A phenylalanine on one of the target's helices, touched by side chains from both helices of a 65-residue minibinder, marks this binding site. The target is a CpXC domain-containing protein from Bacteroidales.

Target sequence: MKPTKNKFHCPACQHTKMLFATKEEAIRFLKYNADDIEHETGKRPVRTYYCTACGGWHITSKPQSSDYHSLVKRYGETDGKKIFDEVSAIKGRRHGIKEGLCRKIKDLRHIMRFETIDLERCQSLINELIGYFETVMGNGLEEETSVMKLFSKFSHLCFQFIEKKRLQTQIA

Starting binder: MSKLKKLSEKERYDYVQKAQKRFGKKLLKYIKKGGFKDDPETVKKLFELQEEVIKEADEELEKKK

The two are predicted to dock like this:
């Protein structure tokens, strides 16, 4: 059985992944296609997991983490799994926020490299980025060094935007 | 007329670096207090913050003369 073309962009990890409606479908696909996938990609899928962002099931070549096993040992299978899933969901949302910041900052930086820039597009990106940073600050994520490094890049780009806007409106 | 034209290359670099750092601090404070939720004119506020920073930097240059 060949790997399907059922691929979907996953908002949580920003990668294309297969999406299955049920766990049983994902397990069946994994069982029958793991060898072919390993041959084609060099990585063997080993388990399934639920993705709350996609509303369905993915397969992965990553084994269950040691954190999962230690939580199950400490709290039992039911409670340990619940705690692991909750923590994993929080980590996934935080990763998605940082990836969104990175992507939009890179887009803004790219536009800013031109001598004459699209002022309306830059303003739109800046408005979106301010909204992202307000969400981050409102949730207390500003304590992360990676977030503050991204903010430093953003603030420098805002400073440059103001200067370019002043020059472009005076000349035009 | 720009006051930067009378500065040495090192002094201009230092001036710009200080201004950019202060701008970042002011912007961070304004975001943290929810200022943009109460002010829909984002670009106008960015201009105001930059003007404040430039004014403060110019005042410091005049004190060093």
């Amino acid at each position: 059985m060949k790997p399907t073309k059922n691929k979907f962009h996953c908002p949580a990890c920003q990668h294309t992944k297969m999406l299955f409606a049920t766990k049983e479908e994902a397990i069946r696909f994994l069982k029958y296609n793991a060898d072919d996938i390993e041959h084609e990609t060099g990585k063997r899928p080993v388990r399934t997991y639920y993705c709350t962002a996609c509303g369905g099931w993915h397969i992965t070549s990553k084994p269950q983490s040691s954190d999962y096993h230690s939580l199950v040992k400490r709290y039992g299978e039911t409670d340990g799994k619940k705690i692991f899933d909750e923590v994993s969901a929080i980590k996934g949302r935080r990763h998605g926020i940082k990836e969104g910041l990175c992507r939009k900052i890179k887009d803004l930086r790219h536009i800013m490299r031109f001598e004459t820039i699209d002022l309306e597009r830059c303003q739109s990106l800046i408005n979106e980025l301010i909204g992202y940073f307000e969400t981050v600050m409102g949730n207390g994520l500003e304590e992360e060094t990676s977030v503050m490094k991204l903010f430093s890049k953003f603030s420098h780009l805002c400073f440059q935007f103001i200067e370019k806007k002043r020059l472009q409106t005076q000349i035009a | 007329m720009s006051k930067l034209k009378k500065l040495s290359e090192k002094e201009r670099y230092d001036y710009v670096q200080k201004a950019q750092k202060r701008f970042g601090k002011k912007l961070l404070k304004y975001i943290k207090k929810g200022g943009f939720k109460d002010d829909p004119e984002t670009v106008k506020k960015l201009f105001e913050l930059q003007e404040e920073v430039i004014k403060e930097a110019d005042e410091e240059l005049e004190k060093k003369k």

That residue is Phe159, and the target's Phe151, Ile162 and Met137 extend the nonpolar surface. Below, residues numbered above 100 are the target's, and the rest are the binder's. Each mutant is made from and compared with the template, the best design so far. All structures and outcomes here are computed predictions, untested by experiment.

## Mutant 1

The binder's Leu27 rests on the target's Phe151 and Ser155, and loop residue Phe36 on Ile130. True or false: p.Leu27Ile with p.Phe36Thr weakens binding.

Result: True, predicted binding is far weaker, with no reliable pose. Branching near the backbone at 27 or losing the loop's ring may spoil the fit.

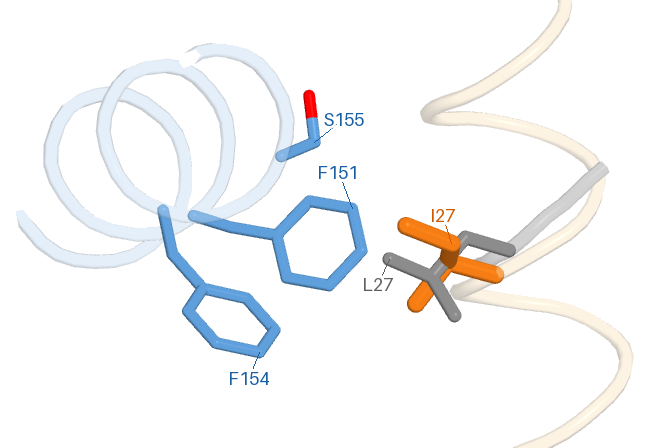
The p.Leu27Ile edit beside Phe151 and Ser155, with the old side chain gray, the new one orange and target residues blue. Throughout, dashed lines are the polar contacts of just the one model drawn; only those that persist from model to model count as bonds in the text.

## Mutant 2

In helix 1, Leu27 and Leu28 share Phe151, and Ile31 touches Phe133 and Glu134. In helix 2, Thr42 hydrogen-bonds to Asn127. What do p.Leu27Lys, p.Leu28Phe, p.Ile31Leu and p.Thr42Val do to the complex's strength?

Result: They are predicted to weaken it greatly, leaving its arrangement uncertain. Burying a lysine and removing a hydrogen-bonding hydroxyl could both be costly.

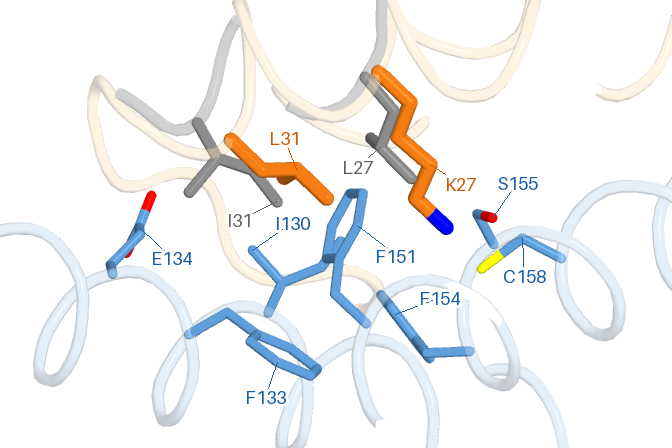
Edits p.Leu27Lys and p.Ile31Leu on the template's pose, near Phe133 and Phe151.

## Mutant 3

Gln20, in helix 1, lies against His156 and Phe159, and Ile31 against Phe133 and Glu134. Would p.Gln20Met with p.Ile31Leu make binding worse or better?

Result: Much worse, as modelled. Met20 keeps both partners, Leu31 trades Phe133 for Met137 and Phe151, and Phe23 gains Ser155. These contacts do not readily explain the drop.

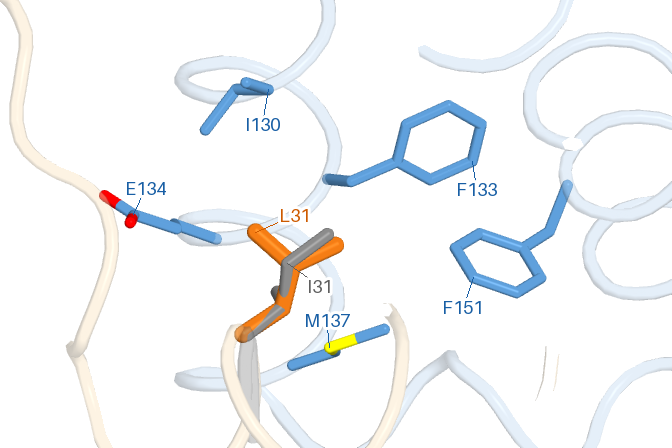
The p.Ile31Leu edit among Phe133, Glu134, Met137 and Phe151.

## Mutant 4

Ile31 touches Phe133 and Glu134, while helix 2's Leu46 meets Ile162. True or false: p.Ile31Asp with p.Leu46Val makes a weaker binder.

Result: True, expected binding falls sharply, and no convincing complex emerges. Aspartate may repel Glu134, and valine may fall short of Ile162.

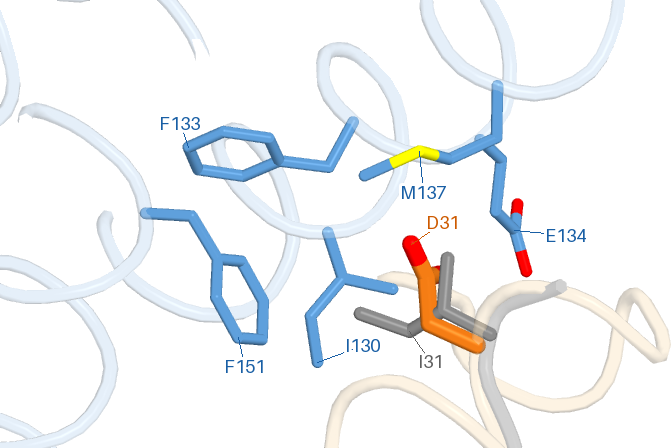
The p.Ile31Asp edit on the template's pose, near Phe133 and Glu134.

## Mutant 5

Leu28 contacts Met148 and Phe151, and Phe36 contacts Ile130. In helix 2, Phe47 and Gln50 both touch Ile162, with Gln50 hydrogen-bonding to Arg166. How do p.Leu28Glu, p.Phe36Tyr, p.Phe47Glu and p.Gln50Leu affect the complex?

Result: They greatly weaken predicted binding, and the pose is unresolved. A charged glutamate at 28 probably suits its nonpolar neighbors poorly.

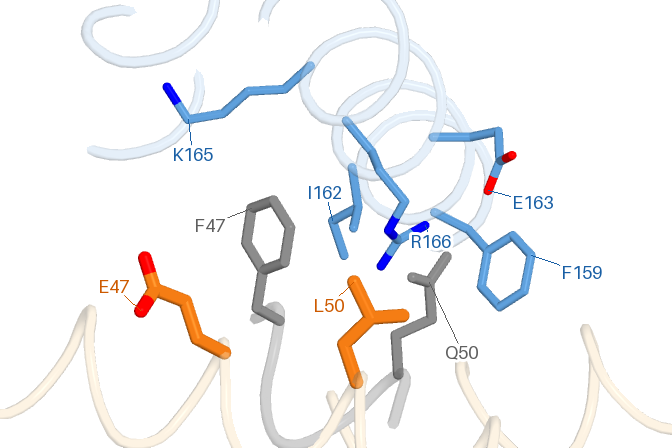
Edits p.Gln50Leu and p.Phe47Glu on the template's pose, near Ile162 and Arg166.

## Mutant 6

Along helix 1, Gln20 meets Phe159, Leu27 and Leu28 meet Phe151, and Lys32 meets Met137. Hypothetically, would p.Gln20Met, p.Leu27Asp, p.Leu28Met and p.Lys32Gln make binding worse or better?

Result: Far worse in the prediction, with no dependable placement. One plausible cost is stripping water from Asp27 to seat it against an aromatic ring.

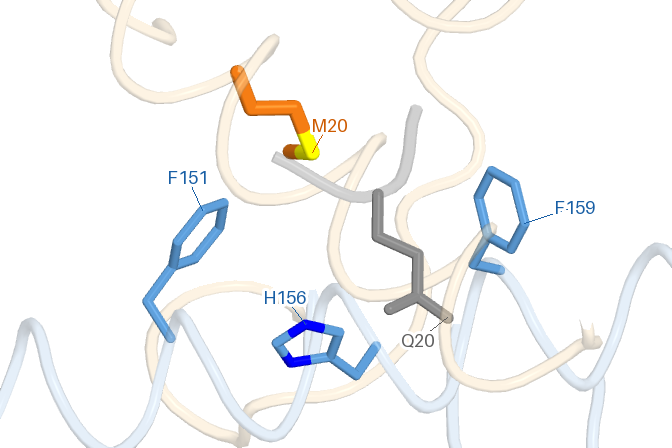
The p.Gln20Met edit on the template's pose, near His156 and Phe159.

## Mutant 7

Leu27 sits on Phe151, loop residue Lys37 grazes Glu134, and Phe47 and Gln50 contact Ile162 and Arg166. True or false: p.Leu27Ser, p.Lys37Glu, p.Phe47Ile and p.Gln50Phe weaken binding.

Result: True, computed binding is much weaker, and the contacts are uncertain. Small, polar serine may leave Phe151 uncovered, and Glu37 may repel Glu134.

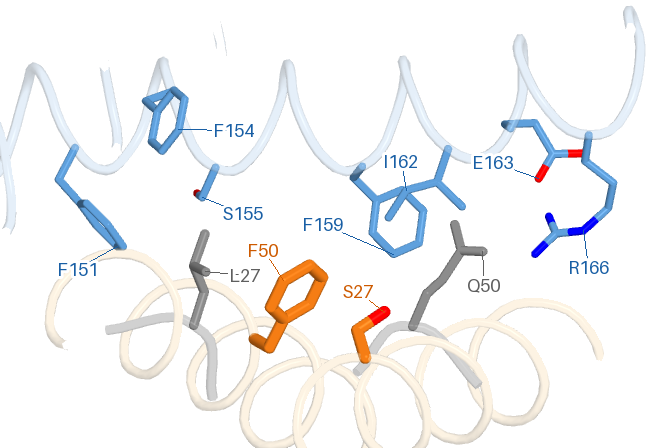
Edits p.Gln50Phe and p.Leu27Ser on the template's pose, near Phe151, Phe159 and Arg166.

## Mutant 8

Helix 1's Phe23 covers Cys158 and Phe159 and shares Ile162 with Leu46 and Phe47, while Leu27 touches Phe151. What do p.Phe23Val, p.Leu27Val, p.Leu46Lys and p.Phe47Thr do to the complex?

Result: They severely weaken it in the model, which finds no clear pose. Shrinking 23 and 27 while adding charge at 46 likely disrupts the hydrophobic center.

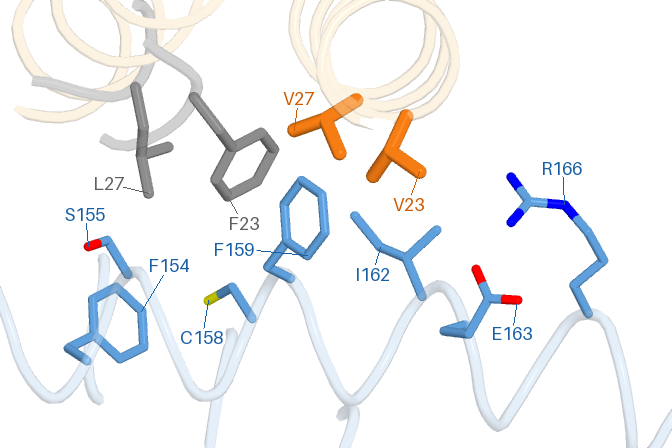
Edits p.Phe23Val and p.Leu27Val on the template's pose, near Ser155, Cys158 and Phe159.

## Mutant 9

Gln20 contacts His156, Leu28 contacts Met148, and Leu46 contacts Ile162. Helix 2's Val43 nestles among Gln123, Phe161 and Lys165. Would p.Gln20Phe, p.Leu28Gln, p.Val43Ile and p.Leu46Phe make binding worse or better?

Result: Much worse, by prediction, with no trustworthy structure. Three larger side chains may crowd the interface, while Gln28 brings polarity to a greasy patch.

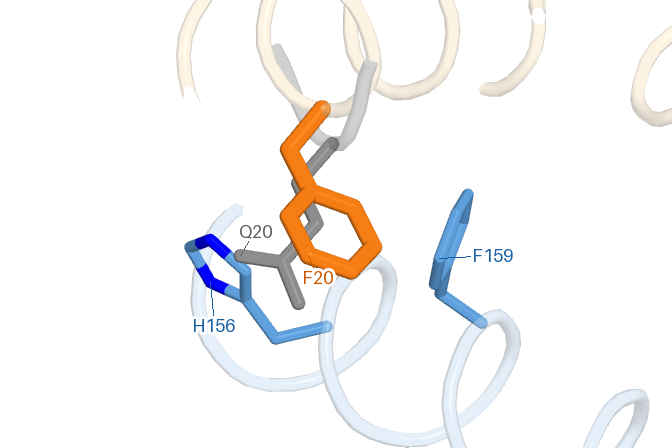
The p.Gln20Phe edit on the template's pose, near His156 and Phe159.

## Mutant 10

Lys37 only brushes Glu134, and Leu46 leans on Ile162. True or false: p.Lys37Arg with p.Leu46Phe makes a weaker binder.

Result: True, predicted binding drops steeply, and the binder cannot be placed reliably. Since arginine keeps the charge at a marginal contact, the bulky ring at 46 seems the likelier cause.

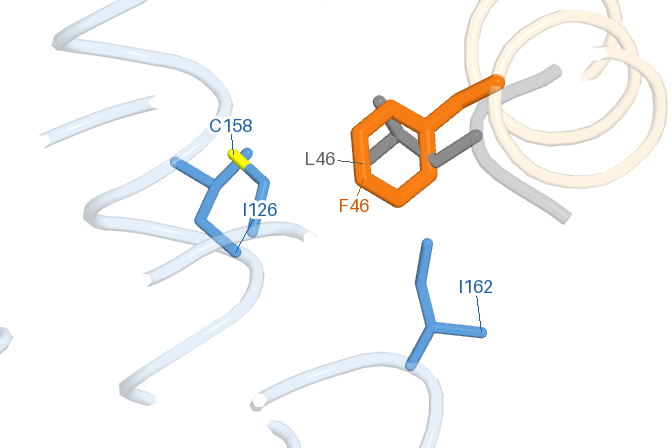
The p.Leu46Phe edit on the template's pose, near Ile126, Cys158 and Ile162.

## Mutant 11

Phe23 lies across Cys158, Phe159 and Ile162, and Phe36 against Ile130. What do p.Phe23Trp and p.Phe36Tyr do to the complex's strength?

Result: They are expected to reduce it greatly, and no firm pose appears. Both residues stay aromatic, so their added size or polar groups may be the difficulty.

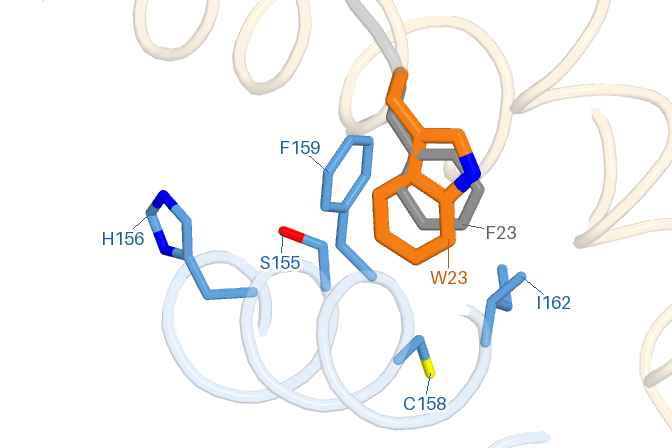
The p.Phe23Trp edit on the template's pose, near Cys158, Phe159 and Ile162.

## Mutant 12

The template is still the starting binder. Leu27 and Leu28 share Phe151, helix 2's Asp39 has no lasting contact, and Gln50 touches Phe159 and Ile162 and hydrogen-bonds to Arg166. Would p.Leu27Met, p.Leu28Met, p.Asp39Arg and p.Gln50Tyr make binding worse or better?

Result: Better, as predicted, and this mutant becomes the template. Met27 adds Phe154 and Cys158 to the old contacts, and Met28 adds Met137. Arg39 hydrogen-bonds to the backbone of Asn127. Tyr50 keeps Phe159 and Ile162 but hydrogen-bonds to Glu163 instead. Elsewhere, Ile31 gains Phe151 and Phe23 loses Ile162.

Flexible, unbranched methionines may follow the nonpolar surface more closely, while tyrosine offers both a ring and a hydroxyl. No single edit can be credited.

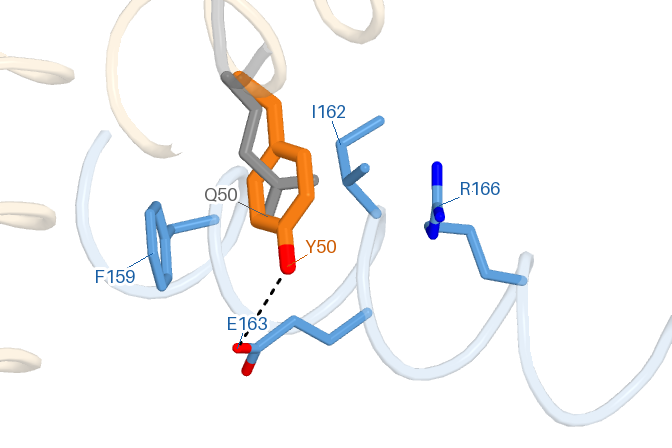
The p.Gln50Tyr edit beside Phe159, Ile162, Glu163 and Arg166.

## Mutant 13

Phe23 covers Cys158 and Phe159, Arg39 bonds to Asn127, Val43 meets Phe161, and Phe47 meets Ile162. True or false: p.Phe23Val, p.Arg39Lys, p.Val43Gln and p.Phe47Leu weaken binding.

Result: True, modelled binding is far weaker, with no settled pose. Val23 may leave a cavity, and polar Gln43 may fit poorly against Phe161.

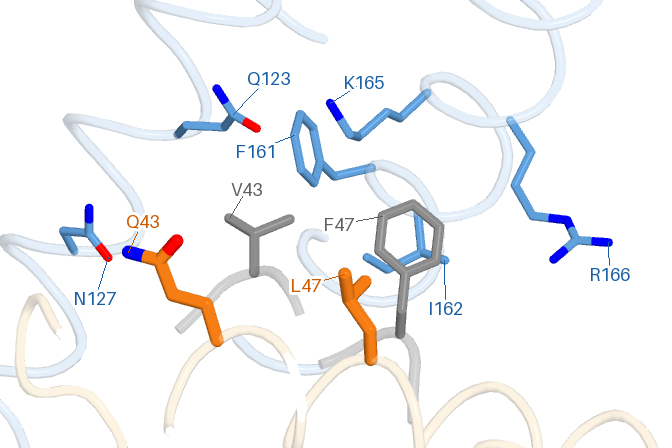
Edits p.Val43Gln and p.Phe47Leu on the template's pose, near Phe161, Ile162 and Lys165.

## Mutant 14

Helix 1's Gly24 skims Phe151 and Ser155, Phe36 touches Ile130, Arg39 bonds to Asn127, and helix 2's Glu51 has no regular partner. How do p.Gly24Pro, p.Phe36Thr, p.Arg39Lys and p.Glu51Arg affect the complex?

Result: They greatly weaken predicted binding. Pro24 touches Ser155, and Thr36 keeps Ile130 and hydrogen-bonds to Glu134, but neither Lys39 nor Arg51 holds the target. Despite some new packing elsewhere, Ala19 loses Phe159, Met27 loses Phe151 and Thr42 loses Asn127. Proline may distort helix 1 and shift the binder.

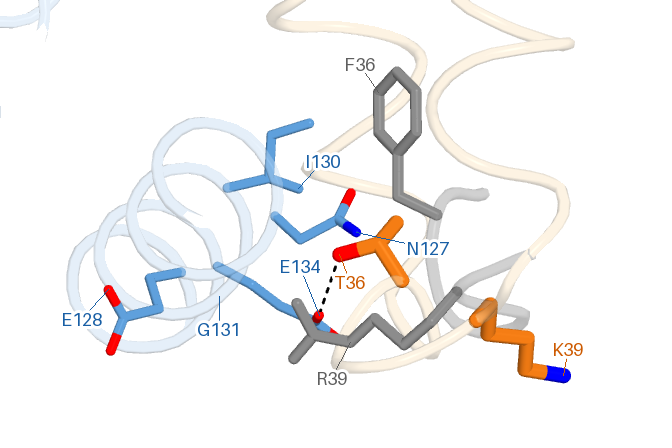
Edits p.Phe36Thr and p.Arg39Lys beside Asn127, Ile130 and Glu134.

## Mutant 15

Loop residue Gly35 makes no persistent target contact, while Phe47 spans Ile162, Lys165 and Arg166. Hypothetically, would p.Gly35Ala with p.Phe47Ala make binding worse or better?

Result: Better in the model, so both edits join the template. Ala35 still has no steady partner, Ala47 keeps only Ile162, and Arg39 gains a hydrogen bond from its backbone to Asn127. Contacts alone hardly explain the gain. Alanine might steady the loop, or removing the ring might give Arg166 room, but neither edit is tested alone.

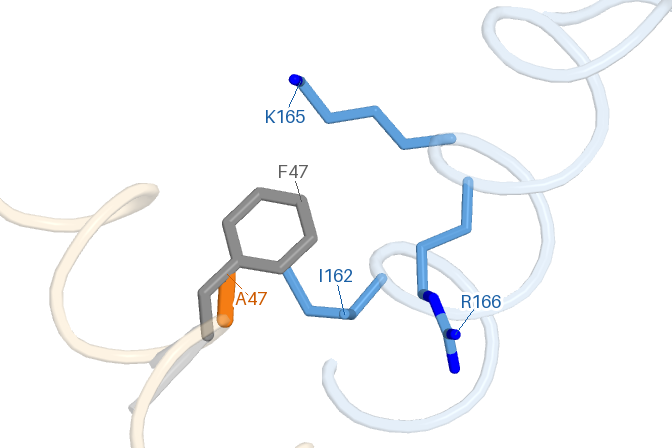
The p.Phe47Ala edit beside Ile162, Lys165 and Arg166.

## Mutant 16

Helix 1's Ala19 touches Phe159, and Met27 lies on Phe151, Phe154, Ser155 and Cys158. Arg39 now holds Asn127 and forms a salt bridge with Glu134, while Tyr50 reaches Phe159, Ile162, Glu163 and Arg166. True or false: p.Ala19Leu, p.Met27Phe, p.Arg39Thr and p.Tyr50Leu weaken binding.

Result: True, expected binding is much weaker. Leu19 keeps Phe159 and Phe27 adds Ile130, but Thr39 retains only the backbone hydrogen bond, Leu50 loses Glu163 and Arg166, and Ala47 loses Ile162. Extra nonpolar bulk apparently cannot replace contacts with the target's charged residues.

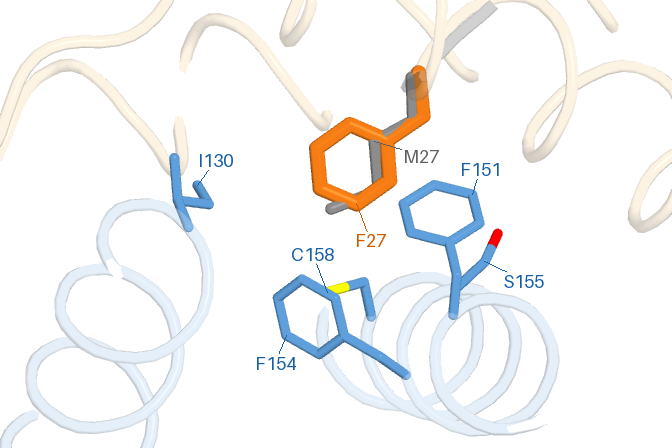
The p.Met27Phe edit among Ile130, Phe151, Phe154 and Cys158.

## Mutant 17

Gln20 hydrogen-bonds to His156 and touches Phe159, and Val43 sits among Gln123, Phe161 and Lys165. What do p.Gln20Lys and p.Val43Ile do to the complex's strength?

Result: They sharply lower its predicted strength, leaving the pose in doubt. Lysine may not reproduce the amide's hydrogen bond, and isoleucine may overfill valine's niche.

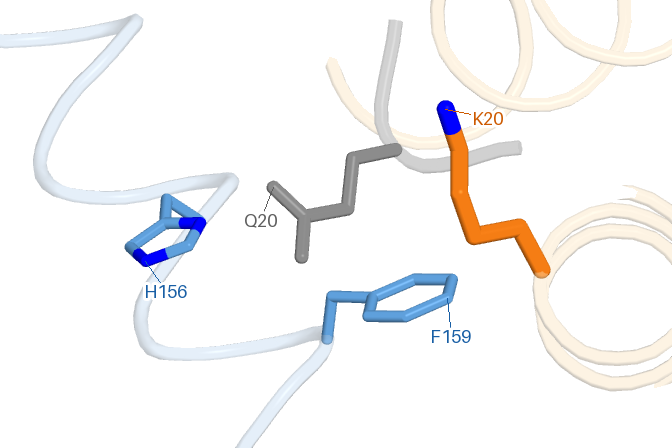
The p.Gln20Lys edit on the template's pose, near His156 and Phe159.

## The design and its target

The best design is mutant 15, predicted to bind far better than the start. It carries p.Leu27Met, p.Leu28Met, p.Gly35Ala, p.Asp39Arg, p.Phe47Ala and p.Gln50Tyr.

Final sequence: MSKLKKLSEKERYDYVQKAQKRFGKKMMKYIKKGAFKDRPETVKKLAELYEEVIKEADEELEKKK

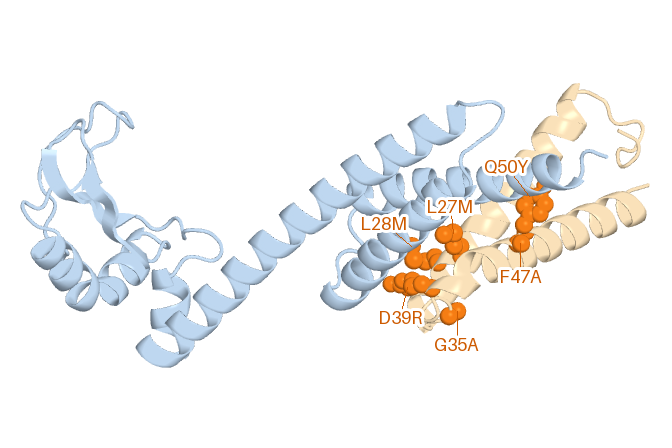
The whole final complex, with the target pale blue, the binder pale orange and side chains that differ from the start as orange spheres.

Because every mutant combines edits, preferences at single positions are inferences. The predictions favor a closely fitted nonpolar center: Phe23 on the target's Cys158 and Phe159, flexible methionines at 27 and 28 around Phe151, Ile31 on Phe133, Phe36 on Ile130, Val43 on Phe161 and Leu46 on Ile162. Alanine suffices at 47.

Around that center, they favor matched polar groups: Gln20 with His156, Arg39 with Asn127 and Glu134, Thr42 with Asn127, Tyr50 stretching from Phe159 to Glu163 and Arg166, and Glu51 in a salt bridge with Arg166. They disfavor combinations that put charge at 27, 28, 31 or 46, resize 23, 36, 43 or 46, or place proline in helix 1.